Student: The target is HepA, a heterocyst differentiation ATP-binding protein from Rhodobacterales, or possibly one domain of it. Its sequence is: MTEPDLRARLTLLPQRTALVAGSIRKNLALSRDDLDDTEAWAALQAAALDGVIRAKGGLDAPLGEAGAGLSGGEARRLALARALLRRPRVLLLDEPTEGLDPVTAARALHGIRAYLPDAAILTTSHRSAELGWADRVILLT

The binder is a nanobody, numbered sequentially along its chain, and starts as: EVQLVESGGGVVQPGGSLRLSCVASRITFGDNAFAWYRQTPGNQRDWLATIFSSGYTRYADSVKGRFTVSRDNAKNTVYLQMNSLRPEDTALYYCRDDVNDYWGQGTLVTVSS

Where does it sit?

Tutor: On helices carrying target residues T38, A42, Q45, H110, A114 and Y115, and on nearby loops. Every structure and effect here is computed, not measured.

Student: Does Y56D, in CDR2, make this a weaker binder?

Tutor: Yes, it is predicted to be far weaker. Binder Y56 lies against the target's T38, E39, A42 and Y115 and hydrogen-bonds to E39 and R87. With aspartate, the binder cannot be placed reliably, probably because the ring's packing is gone.

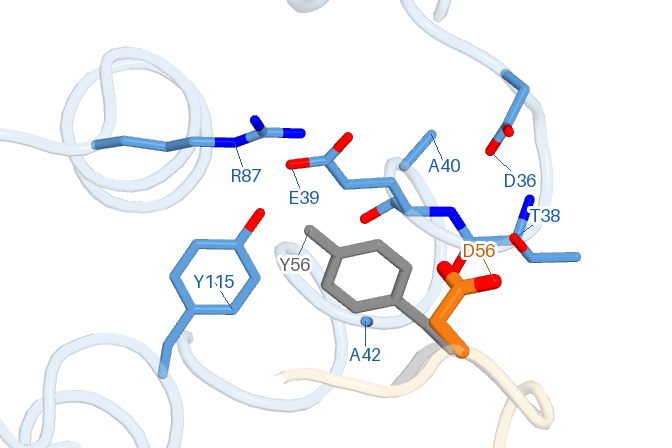
Y56D on the earlier pose, near target T38, E39 and Y115, with the old side chain gray, the new orange and target residues blue. These views use one predicted model apiece and draw its polar contacts as dashes; the discussion ignores those that don't recur across predictions.

Student: Is N100L, in CDR3, harmful or helpful?

Tutor: Neither, according to the prediction. Neither side chain makes a lasting target contact, so the parent sequence, our best so far, stays.

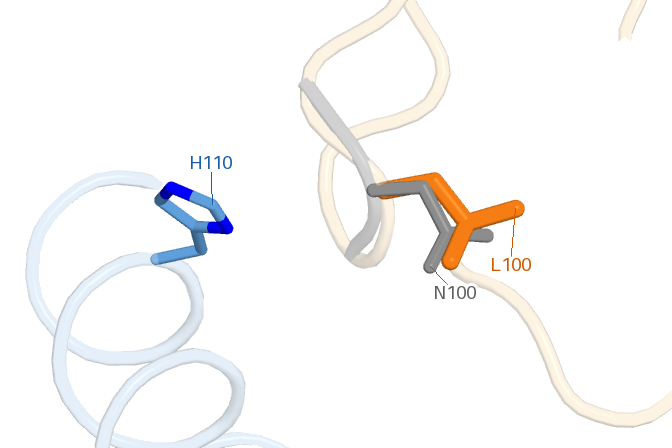
N100L beside target H110.

Student: Should the CDR2 variant S54I bind worse than the parent sequence?

Tutor: Yes, far worse is the expectation. Binder S54 nestles against target T38 and hydrogen-bonds to its backbone. Isoleucine gives no dependable pose; it lacks the hydroxyl and may be too bulky.

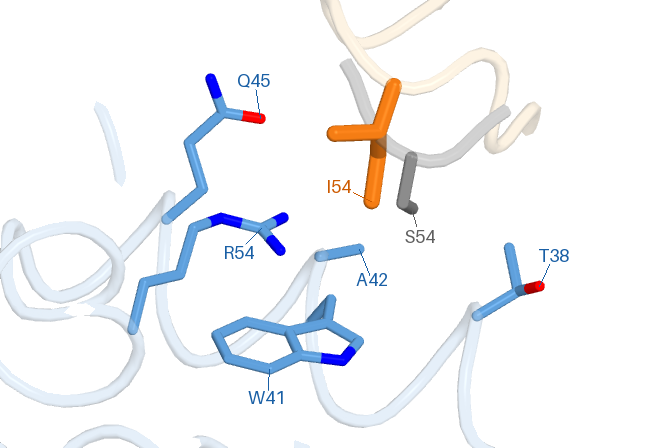
S54I with target T38, W41 and A42.

Student: D98M in CDR3: keep or toss?

Tutor: Keep; predicted binding improves, and M98 joins the parent sequence. Both residues touch target A114, whose methyl group probably suits a nonpolar neighbor better than a charged one.

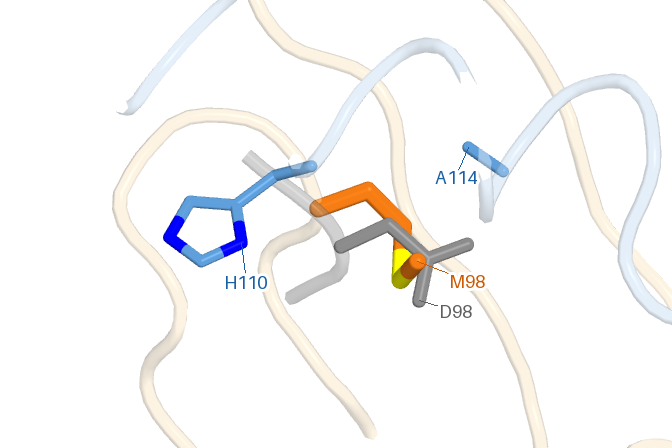
D98M with target H110 and A114.

Student: Does Y56F improve or worsen binding?

Tutor: Neither; it is modelled as neutral and is not adopted here. Phenylalanine keeps the packing against target T38, E39, A42 and Y115 but loses the hydrogen bonds to E39 and R87. The ring seems to matter more than the hydroxyl.

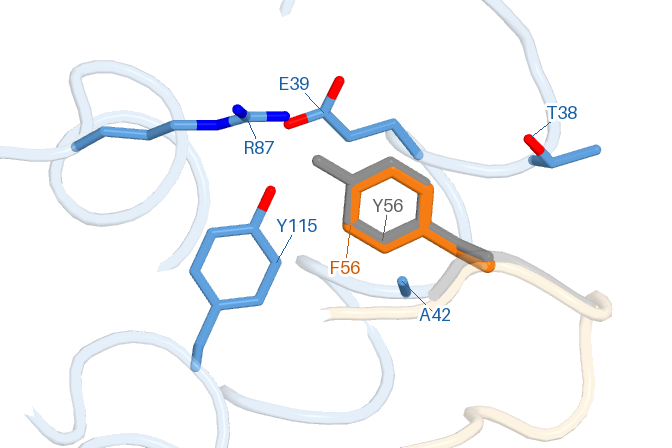
Y56F with target E39, R87 and Y115.

Student: Are S53A, Y56F and V99T together bad news?

Tutor: No, good news for predicted binding, and all are carried forward. In CDR2, A53 gives up serine's side-chain hydrogen bond to target Q45 but keeps the backbone one. F56 retains the ring packing, and in CDR3, T99 touches target R107 as valine does. These contacts don't explain the gain, and no single mutation can take the credit.

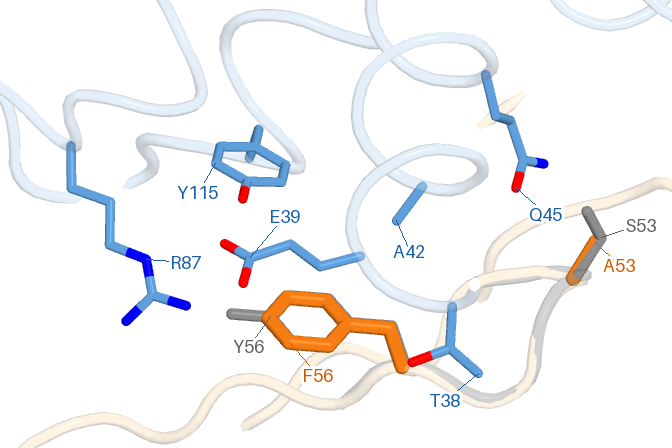
Y56F and S53A with target E39, A42, Q45 and Y115.

Student: Do S54M, M98I and N100Y together weaken the binder?

Tutor: Yes, greatly, as modelled. Binder M54 trades the hydrogen bond and packing at target T38 for contact with W41. I98 still meets target A114, while Y100 only grazes target R107, to which N100 hydrogen-bonds in the current parent sequence. Binder F52 gains contact with target Q45. The lost hydrogen bonds may be responsible, but the mutations' effects can't be separated.

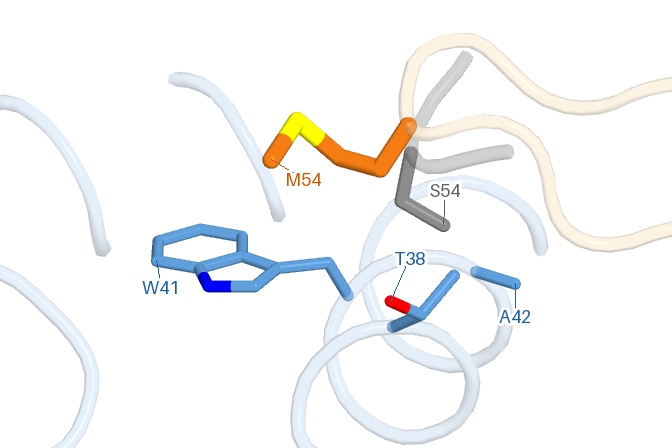
S54M with target T38, W41 and A42.

Student: Is the CDR2 combination T50V, A53L and R58Q harmful or helpful?

Tutor: Very harmful, the prediction says. The binder shifts, and none of the new residues holds a steady contact. Gone are T50's light touch on target A114, A53's backbone bond to target Q45, and R58's bond to the backbone of target Y115. Binder F56 and T99 also leave target T38 and R107, respectively. Removing R58's positive charge from beside target R87 evidently doesn't compensate.

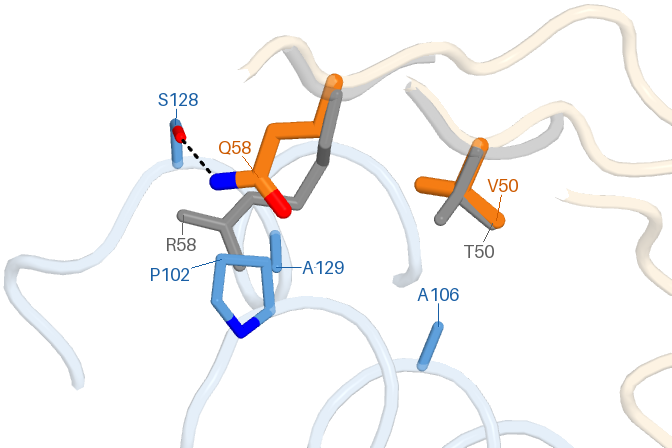
R58Q and T50V, with the old binder laid onto the new pose, near target P102, A106, S128 and A129.

Student: Should D101N, in CDR3, bind worse than the parent sequence?

Tutor: No, it is expected to bind about the same, and D101 stays. Both side chains rest on target H110, so the charge seems dispensable.

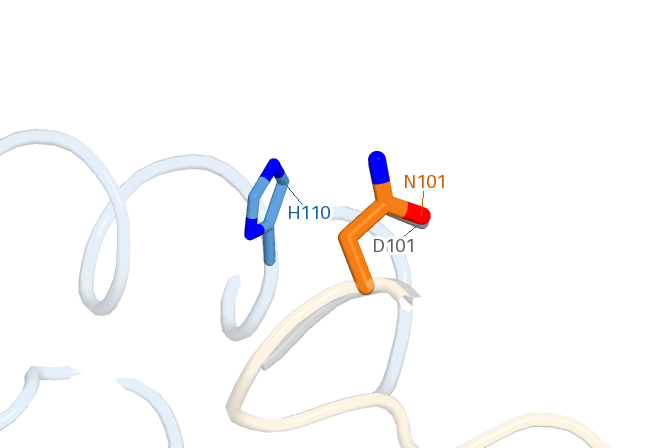
D101N beside target H110.

Student: S54N: keep or toss?

Tutor: Toss; computed binding worsens sharply. Asparagine still hydrogen-bonds to the backbone of target T38 but no longer packs against that residue. Taken with isoleucine and methionine, this suggests that serine's small size matters, and a hydrogen bond alone is not enough.

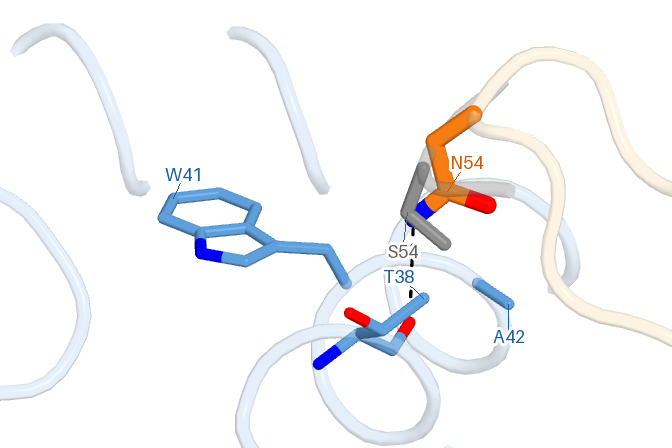
S54N with target T38, W41 and A42.

Student: Can you tell me whether T50Y improves or worsens binding?

Tutor: It worsens predicted binding. Tyrosine presses on target A114, which threonine only brushes, and binder F52 gains target Q45 and A46. However, binder M98 loses A114, and binder D61 comes near the similarly negative target D118. The large ring may displace a more useful contact.

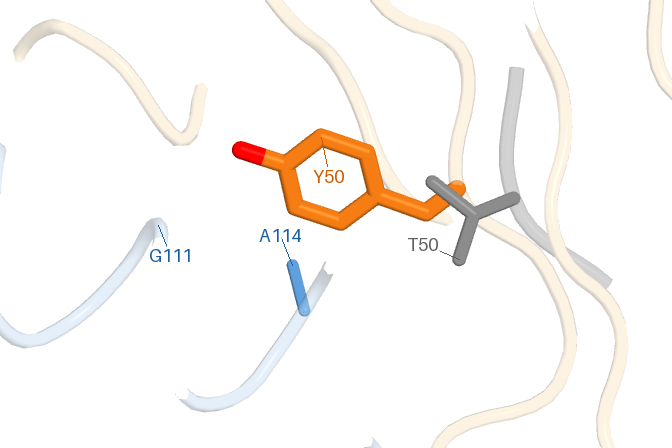
T50Y with target G111 and A114.

Student: Is F56N bad news for binding?

Tutor: Yes, very bad news in the prediction. Phenylalanine covers target T38, E39, A42 and Y115, whereas asparagine yields no trustworthy pose. Since it is uncharged and fares like aspartate, losing the ring is the likely common cause.

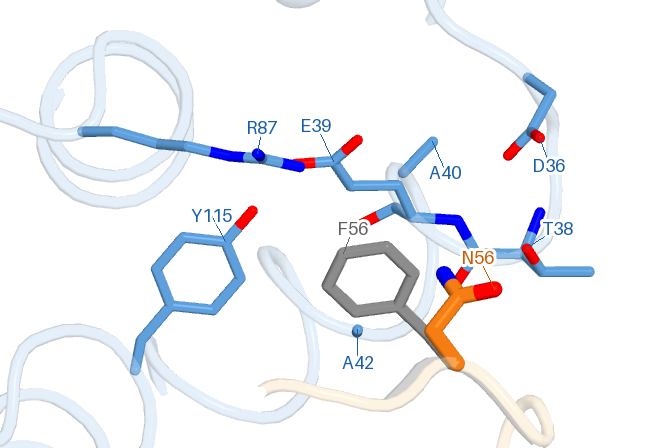
F56N on the earlier pose, near target T38, E39, A42 and Y115.

Student: Do T50L, M98F and D101S together make a weaker binder?

Tutor: Yes, a far weaker one, as computed. Binder L50 meets target A114 and F98 meets both H110 and A114, but S101 scarcely reaches H110. Binder F52 swaps target A114 for Q45, T99 loses target R107, and D61 again approaches target D118. Crowding around A114 is plausible, though no one mutation can be blamed.

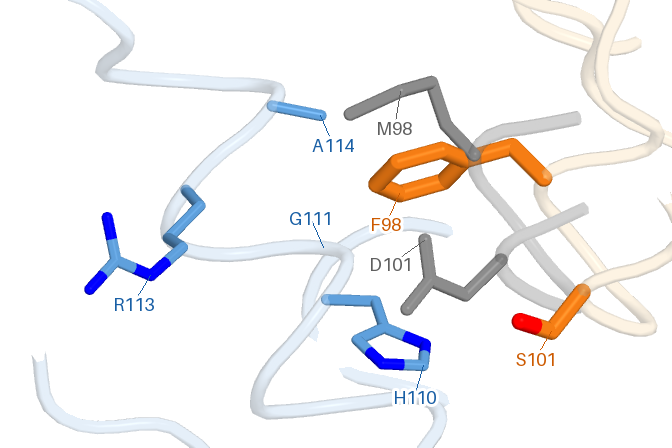
M98F and D101S with target H110, R113 and A114.

Student: Is A33I, in CDR1, harmful or helpful?

Tutor: Helpful, by prediction, and it enters the parent sequence. Alanine hardly reaches target Q45, while isoleucine lies against both Q45 and A114, probably filling spare room between their helices. Binder M98 also gains target R113, although T99 stops packing against target R107.

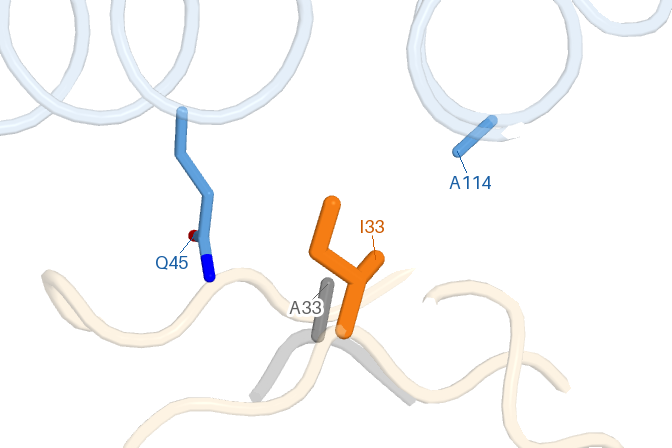
A33I with target Q45 and A114.

Student: Should M98F alone bind worse than this parent sequence?

Tutor: No, predicted binding is about the same, so M98 stays. Either side chain covers target R113 and A114, and a backbone hydrogen bond to target H110 passes from binder T99 to F98. This spot seems to accept either large nonpolar residue.

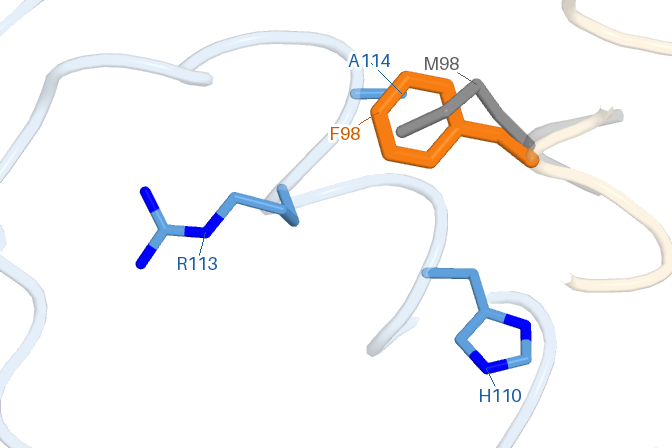
M98F with target H110, R113 and A114.

Student: Which design is best overall?

Tutor: The one carrying A33I, S53A, Y56F, D98M and V99T. It is predicted to bind far better than the start, with a confidently modelled interface: EVQLVESGGGVVQPGGSLRLSCVASRITFGDNIFAWYRQTPGNQRDWLATIFASGFTRYADSVKGRFTVSRDNAKNTVYLQMNSLRPEDTALYYCRDMTNDYWGQGTLVTVSS

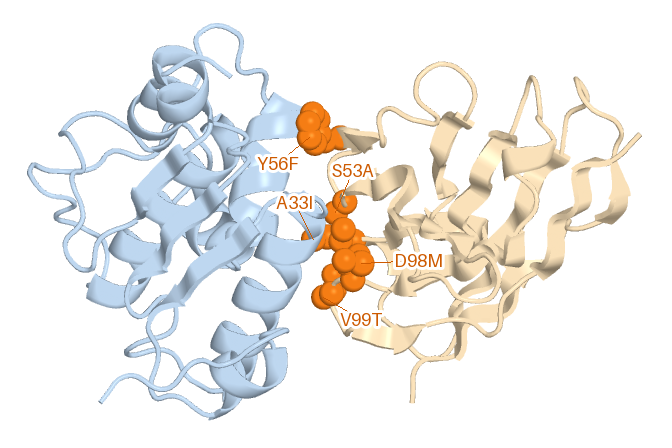
The whole final complex, target pale blue and binder pale orange, with side chains that differ from the start as orange spheres.

Student: What does this target want from a binder?

Tutor: In CDR2, the predictions favor an aromatic ring at 56 over target T38, E39, A42 and Y115, and serine at 54 against target T38. They also favor nonpolar packing around target A114, from isoleucine at binder position 33 and methionine or phenylalanine at 98. The best design retains hydrogen bonds from the backbone of binder 31 and 53 to target Q45, and from binder R58 to the backbone of target Y115. Binder position 101 accepts aspartate or asparagine.

The predictions disfavor small polar residues at binder position 56, larger side chains at 54 and tyrosine at 50. Changing 50, 53 and 58 together also looks risky, since it can shift the whole pose.